The target is a surface-adhesin E family protein from the Burkholderia cepacia complex, or possibly one domain of it. The site takes in a helix, the neighboring strands and the loops around them.

Target sequence: MKKKKILLGIAFLLCANAHASDWKHLGNGPNNEMMWVDDSSIRFSGGHAKAWFLENYTSPKPVAATYPQKFVSSMKQLDLFDCDQGTLGIAQSIQTSYANGEGEVVLSSSLPPSAVQYEDVVPDSMGEAMLAYVCARRPSAPLKPKKSGAPAM

The starting design, a 73-residue minibinder: MSKFKLSKEFVKELVKEVKEVGIEEIVKLGKNARMMVSSYLSMALDEMEEEGGYPEEDYEYLKKAYEKIKKKM

This is the structural model for those sequences.
């Protein structure tokens, strides 16, 4: 915990957990789409993790099989991670007409965890960055000392 | 293959994390963890080279970590 954040975090924790999202800018894709992770949504269970992500597109994307044609400008997704194998899969996807997950829900999908297909991450990809960010924060993470006091599994 | 650019905040956090863990501990990681950390370092080094604005010491430290992990792979 950073010194400045520790002071704010103490007051914050005493008021109970916040239900508000804590979006952190993870990076940009090759078309400058912005990727965010909800730091407050990260949960660990066994060797697995999950977290919510938000992708803001630079221009609206058409949604297949919609008549008349519908477009989406952002997507929220719940990803599941196997930190030991270095794999991830998408459990939920919510695509919306405006940026930041706002506007009309144009397309959504959800899978039970047992149906999620875990795949290896592509080097230098968004998936690699997502996996690295989330798995670096698990209690036994190779890059980060264990800590307590934050919401966790 | 399309390249994802890490944010400056993310790169700074990675530098801090690698320094806290230490290169000697990172090279002792299991194979899957070494691959993950290697990719992470590669993305961060690319960002540091492209954008600049990072202390040369931090760049050299991450590069040293990357090279040592690659030798173990």
């Amino acid at each position: 915990m950073k010194k400045k954040k520790i002071l704010l975090g103490i007051a914050f924790l005493l008021c109970a957990n916040a239900h508000a999202s804590d979006w952190k800018h993870l990076g940009n894709g090759p078309n400058n789409e912005m990727m965010w992770v909800d730091d407050s949504s990260i949960r660990f269970s066994g060797g697995h993790a999950k977290a919510w992500f938000l992708e803001n597109y630079t221009s609206p994307k058409p949604v297949a099989a919609t008549y008349p044609q519908k477009f989406v400008s952002s997507m929220k997704q719940l990803d599941l991670f196997d930190c030991d194998q270095g794999t991830l899969g998408i459990a939920q996807s919510i695509q919306t007409s405006y940026a930041n997950g706002e506007g009309e829900v144009v397309l959504s999908s959800s899978l039970p965890p047992s149906a999620v297909q875990y795949e290896d991450v592509v080097p230098d990809s968004m998936g690699e960055a997502m996996l690295a960010y989330v798995c670096a924060r698990r209690p036994s993470a190779p890059l980060k000392p264990k800590k307590s006091g934050a919401p966790a599994m | 293959m399309s390249k994802f650019k890490l944010s400056k905040e993310f790169v700074k956090e990675l530098v801090k994390e690698v320094k806290e863990v230490g290169i000697e501990e990172i090279v002792k990681l299991g194979k899957n963890a070494r691959m993950m950390v290697s990719s992470y370092l590669s993305m961060a080094l690319d960002e540091m080279e492209e954008e600049g604005g990072y202390p040369e010491e931090d760049y050299e430290y991450l590069k040293k970590a990357y090279e040592k992990i690659k030798k173990k792979m």

Each step mutates the running best. All the structures here, and all the gains, losses and ties, are computed rather than measured.

## Step 1: V21I and Y40L

The starting design has no reliable placement on the target, so neither Val21 (helix 1) nor Tyr40 (helix 3) has assignable contacts. Incorporating V21I and Y40L is predicted to boost affinity greatly, and both are kept. Leu40 rests on target Ala132 and Tyr133, while Ile21 only grazes target Lys144. Leucine plausibly suits that hydrophobic patch, though the two effects cannot be separated.

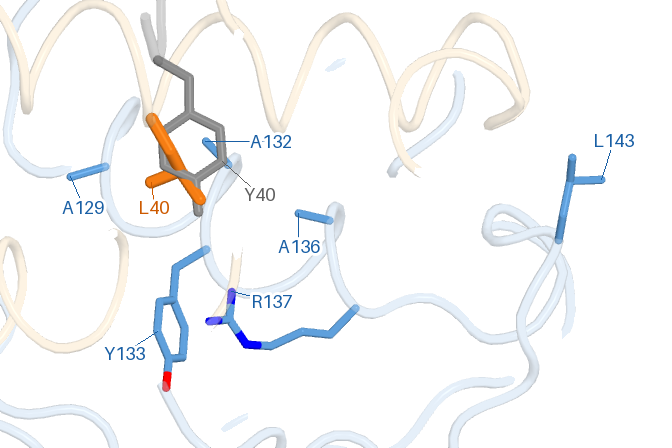
Y40L, with the old side chain gray, the new one orange, and target residues including Ala132 and Tyr133 blue. The close-ups each come from a single predicted structure, whose polar contacts are dashed; the text follows the consensus of the predictions, so the two can differ.

## Step 2: E13K and K28R

Binder Glu13 (helix 1) and Lys28 (helix 2) have no lasting contacts at this stage. These mutations seem unfavorable to predicted binding and are dropped. Lys13 lands near target Arg137, where the positive charges probably repel.

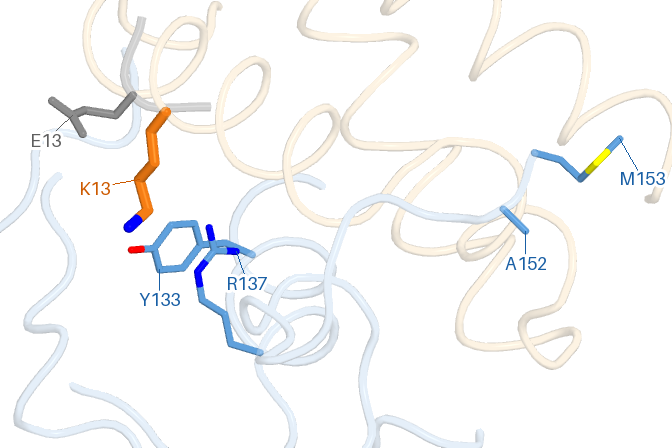
E13K with target Tyr133 and Arg137.

## Step 3: K16E and I26L

Neither Lys16 in helix 1 nor Ile26 in helix 2 consistently touches the target. The pair appears beneficial to modelled binding and joins the running best. The new residues make no steady contacts either, leaving the gain unexplained.

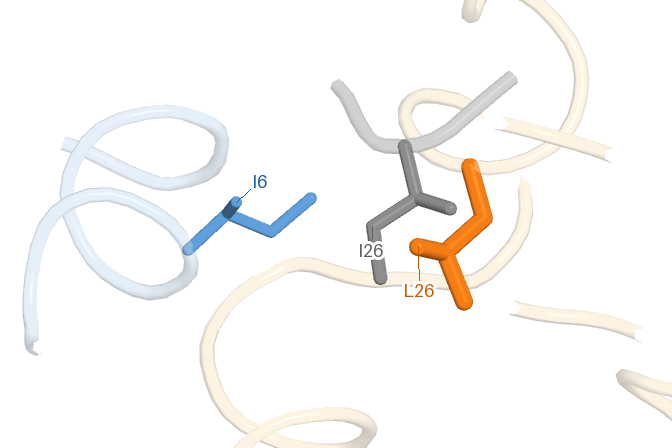
I26L with target Ile6.

## Step 4: M36L and M43F

On binder helix 3, Met36 lies against target Leu131, Ala132, Cys135 and Ala136, and Met43 against Asp124, Glu128 and Ala129. The mutations leave predicted binding on par with the running best and are not adopted. Leu36 retains Cys135 and Ala136, and Phe43 keeps its predecessor's partners, suggesting some tolerance for other hydrophobic shapes.

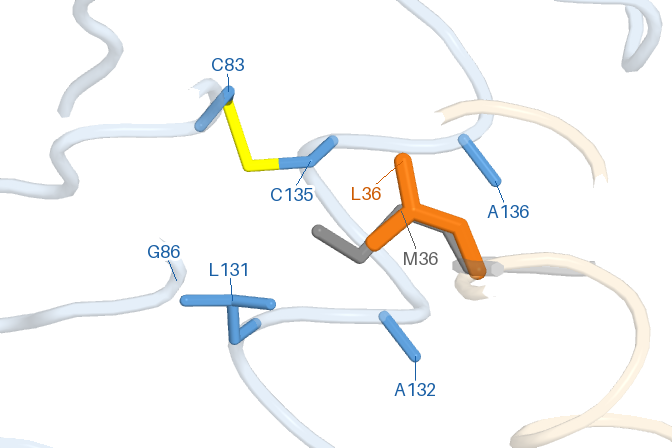
M36L with target Leu131, Ala132, Cys135 and Ala136.

## Step 5: F4Y and E25I

Phe4, in the binder's opening loop, nestles among target residues Leu26 to Gly29, Met35, Ser125, Met126 and Ala129, with a backbone hydrogen bond to Asp124. Binder Glu25 (helix 2) has no regular partner. What follows these mutations is severe impairment of computed binding, so both are discarded. The binder no longer docks reliably, perhaps because tyrosine's hydroxyl is hard to bury in that pocket.

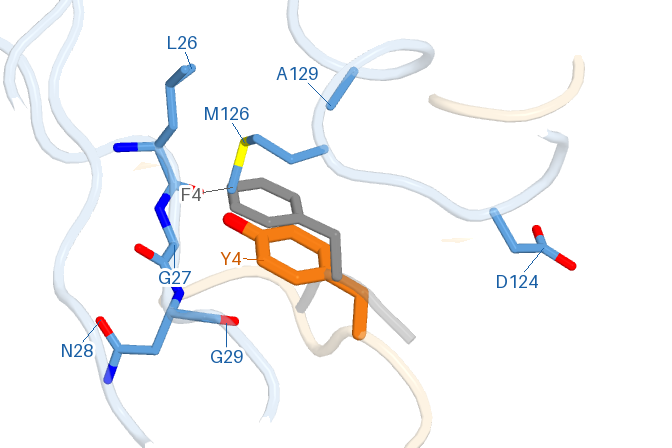
F4Y with target Leu26, Gly27, Met126 and Ala129.

## Step 6: F4M and S7T

The pocket residue Phe4 changes alongside Ser7, which sits in the same binder loop and hydrogen bonds to the backbone of target His25 and Leu26. Incorporating both mutations is expected to reduce affinity sharply, and neither stays. No dependable binding mode remains. Flexible methionine may fill the pocket poorly, or threonine's methyl may crowd the strand.

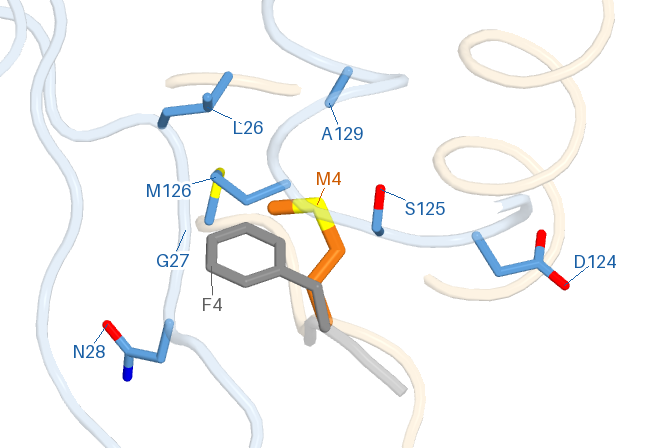
F4M with target Leu26, Ser125 and Met126.

## Step 7: E20G and E25A

Binder Glu20 (helix 1) and Glu25 both lack stable contacts. Placed in the running best, these mutations seem inconsequential for predicted binding and are left behind. Glycine and alanine also stay out of the interface, which likely explains the tie.

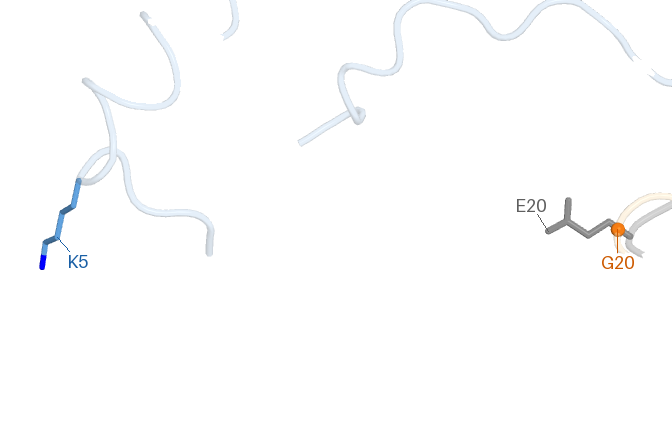
E20G with target Lys5.

## Step 8: S7Y and S39N

Binder Ser7 hydrogen bonds to the target's His25 backbone, and Ser39 (helix 3) to target Glu128. The mutations appear highly detrimental to modelled binding and are rejected. Tyr7 still touches His25 and pairs with the Leu26 backbone, while Asn39 merely brushes Glu128. Both serine hydroxyl bonds are gone, suggesting that these close approaches need short polar side chains.

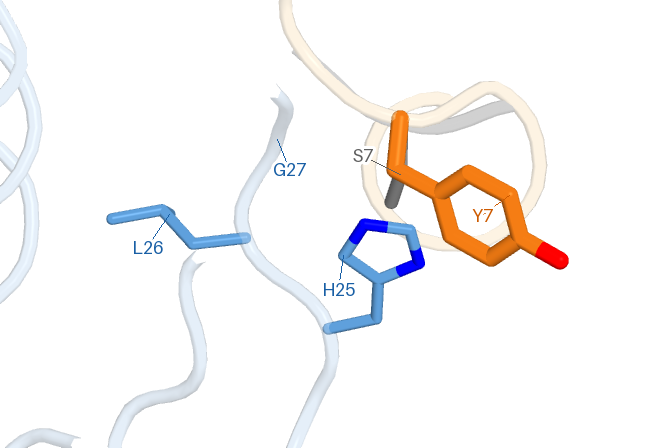
S7Y with target His25, Leu26 and Gly27.

## Step 9: K3N and N32H

Binder loop residue Lys3 leans on target Asp124, and Asn32 (helix 3) skims Cys83 and Asp84. In predicted binding, the mutant is inferior to the running best, which stands. His32 hydrogen bonds to the Asp84 backbone, but Asn3 has only glancing contacts. Losing a positive charge beside Asp124 may outweigh the new bond.

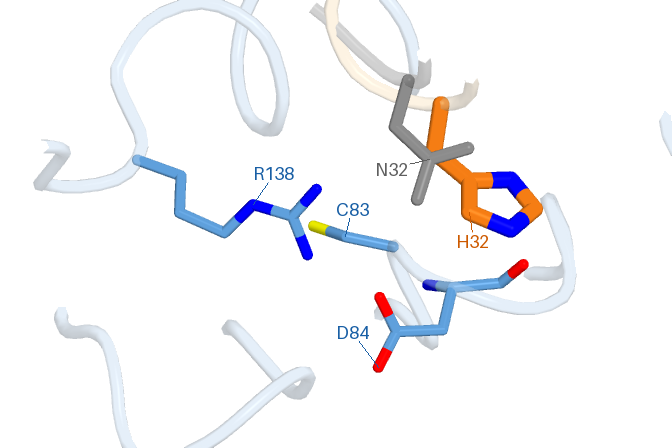
N32H with target Cys83, Asp84 and Arg138.

## Step 10: K5Q and L6I

In the binder's loop, Lys5 pairs backbone to backbone with target Asn28, and Leu6 lightly touches Leu26, Gly27 and Ala129. The result of these mutations is a large impairment of computed binding, and they are dropped. Gln5 keeps the backbone bond and Ile6 loses only Ala129, so the contacts do not explain a loss this large.

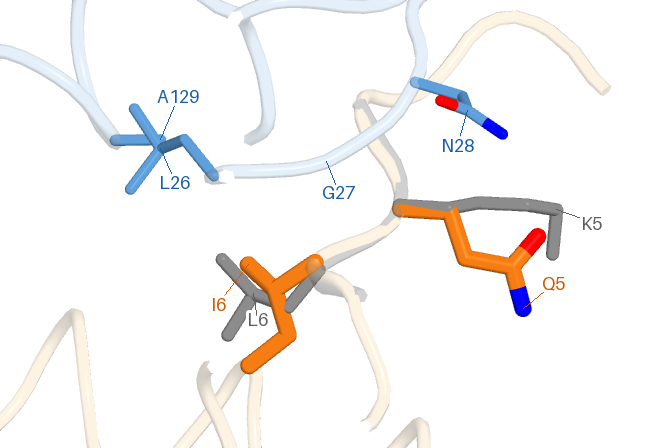
K5Q and L6I with target Leu26, Gly27, Asn28 and Ala129.

## Step 11: E20Q and M36V

Binder Glu20 has no steady partner, whereas Met36 spreads along the target helix. Incorporating this pair is predicted to cut affinity steeply, so it is set aside. Gln20 reaches target Pro145, but Val36 holds only Ala132, and binder Leu40 loses Tyr133. Valine branches close to the backbone, which may disturb how the two helices meet.

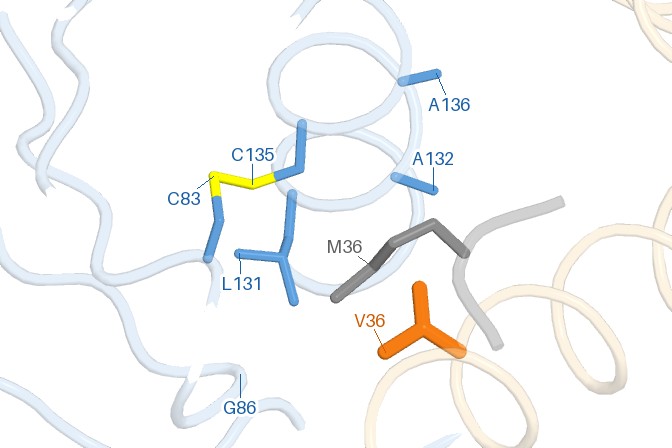
M36V with target Leu131, Ala132, Cys135 and Ala136.

## Step 12: E9W and L40Q

Binder Glu9 (helix 1) grazes target His25, and Leu40 covers Ala132 and Tyr133. These mutations seem unfavorable to modelled binding and are not kept. Trp9 meets target Lys24 and Tyr133, while Gln40 hydrogen bonds to Arg137 and the Ala132 backbone but leaves Tyr133. The added contacts probably cannot replace leucine's hydrophobic fit.

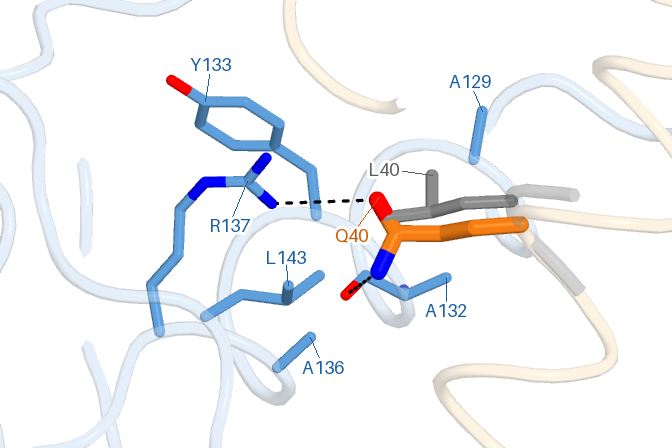
L40Q with target Ala132, Tyr133 and Arg137.

## Step 13: F4L and D46E

Binder Phe4 fills its pocket, while Asp46 (helix 3) sits near target Asp124, another negative charge. The pair appears strongly detrimental to predicted binding and is discarded. The binder's placement becomes uncertain, possibly because leucine cannot match the reach of a flat ring.

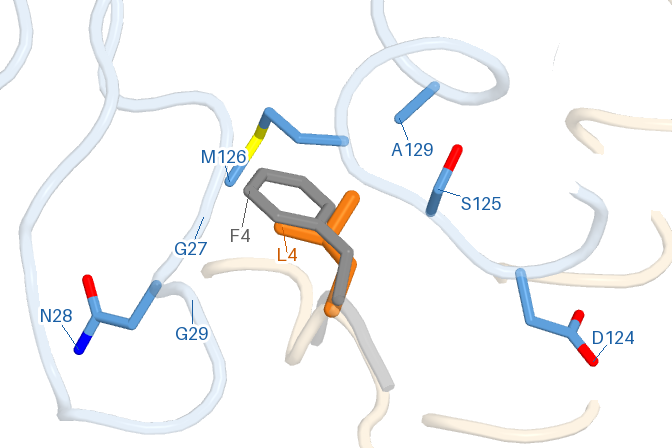
F4L with target Gly27, Asp124, Met126 and Ala129.

## Step 14: F4H and I21W

Binder Phe4 lies between the target's strand and helix, and Ile21 currently has no persistent contact. For computed binding, these mutations make the design far inferior to the running best, and neither is retained. No convincing complex forms. Histidine may be too polar for the pocket, though bulky Trp21 could also contribute.

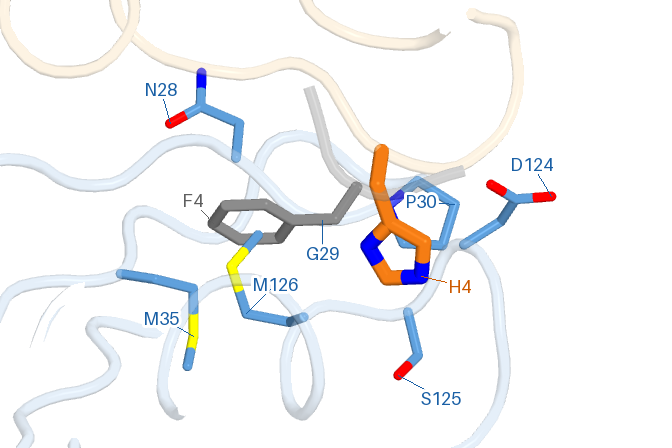
F4H with target Asn28, Gly29, Met35 and Met126.

## Step 15: F10M and N32S

Binder Phe10 (helix 1) presses on target Leu26 and Tyr133, while Asn32 only just reaches Cys83 and Asp84. What follows the two mutations is enhanced predicted binding, and both carry forward. Met10 keeps the same partners, and Ser32 hydrogen bonds to the Cys83 backbone. That bond may help, as may methionine's flexibility.

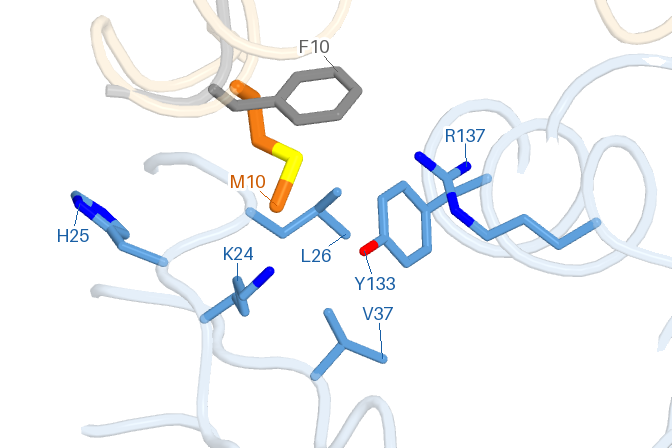
F10M with target Leu26 and Tyr133.

## Step 16: A33V and M36A

On binder helix 3, Ala33 brushes target Ala141 and Pro142, and Met36 contacts Leu131, Ala132, Cys135 and Ala136. Incorporating both mutations is expected to boost affinity, giving a new running best. Val33 settles on target Ala136 and Arg138, Ala36 keeps all but Leu131, and binder Ser32 moves its hydrogen bond to Arg138. Shifting bulk from position 36 to 33 may seat the helix more snugly.

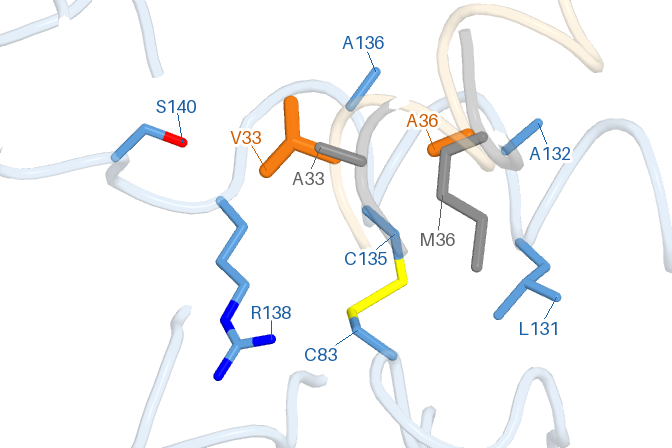
M36A and A33V with target Ala132, Cys135, Ala136 and Arg138.

## Step 17: F4Y and E9N

Binder Phe4 still occupies its pocket, and Glu9 skims target His25. Placed in the running best, these mutations seem very unfavorable to modelled binding and are rejected. Tyr4 hydrogen bonds to the target's Gly27 backbone but loses Gly29 and Met35. Asn9 has no stable contact, and binder Ser39 loses its bond to Glu128. As in step 5, the hydroxyl may spoil the ring's fit.

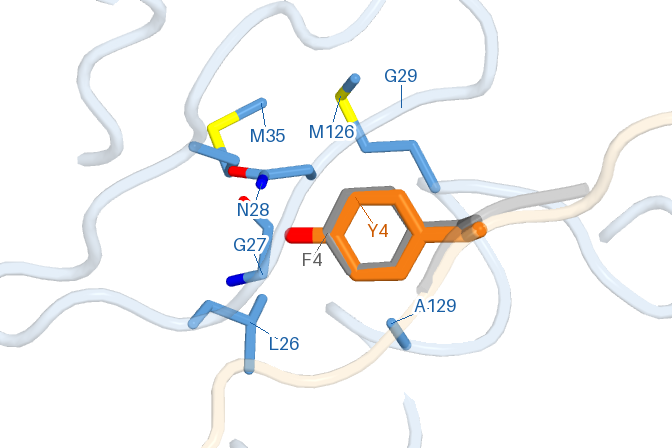
F4Y with target Gly27, Gly29, Met35 and Met126.

## What this target wants

The best design overall comes from step 16 and is predicted to bind far better than the start. It carries F10M, K16E, V21I, I26L, N32S, A33V, M36A and Y40L.

Its sequence: MSKFKLSKEMVKELVEEVKEIGIEELVKLGKSVRMAVSSLLSMALDEMEEEGGYPEEDYEYLKKAYEKIKKKM

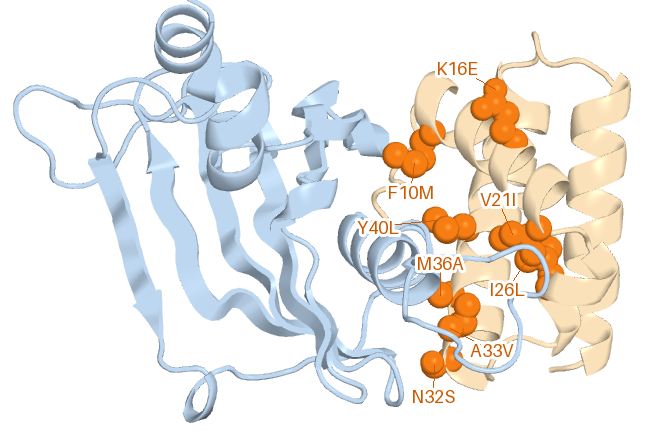
The final complex, with the target pale blue, the binder pale orange, and side chains that differ from the start as orange spheres.

The predictions favor a binder loop that pairs with the target's strand and places phenylalanine at position 4, in the pocket by target Leu26, Met35 and Met126. Every design with tyrosine, methionine, leucine or histidine there fares far worse, although each carries a second mutation. Binder Lys5, Leu6 and Ser7 also look best preserved.

Against the target helix, they favor hydrophobic side chains of modest size: binder Met10 and Leu40 on Tyr133, and Val33 with Ala36 around Ala136. Short polar side chains complete this face, with binder Ser32 bonding to Arg138 and Ser39 to Glu128. Acidic residues suit helix 1, where Glu13 and Glu17 form modelled salt bridges with target Lys24 and Arg137.

With the caveat that all mutations come in pairs, the predictions argue against a positive charge at binder position 13, valine at 36, a polar residue at 40, and larger replacements for Ser7 and Ser39.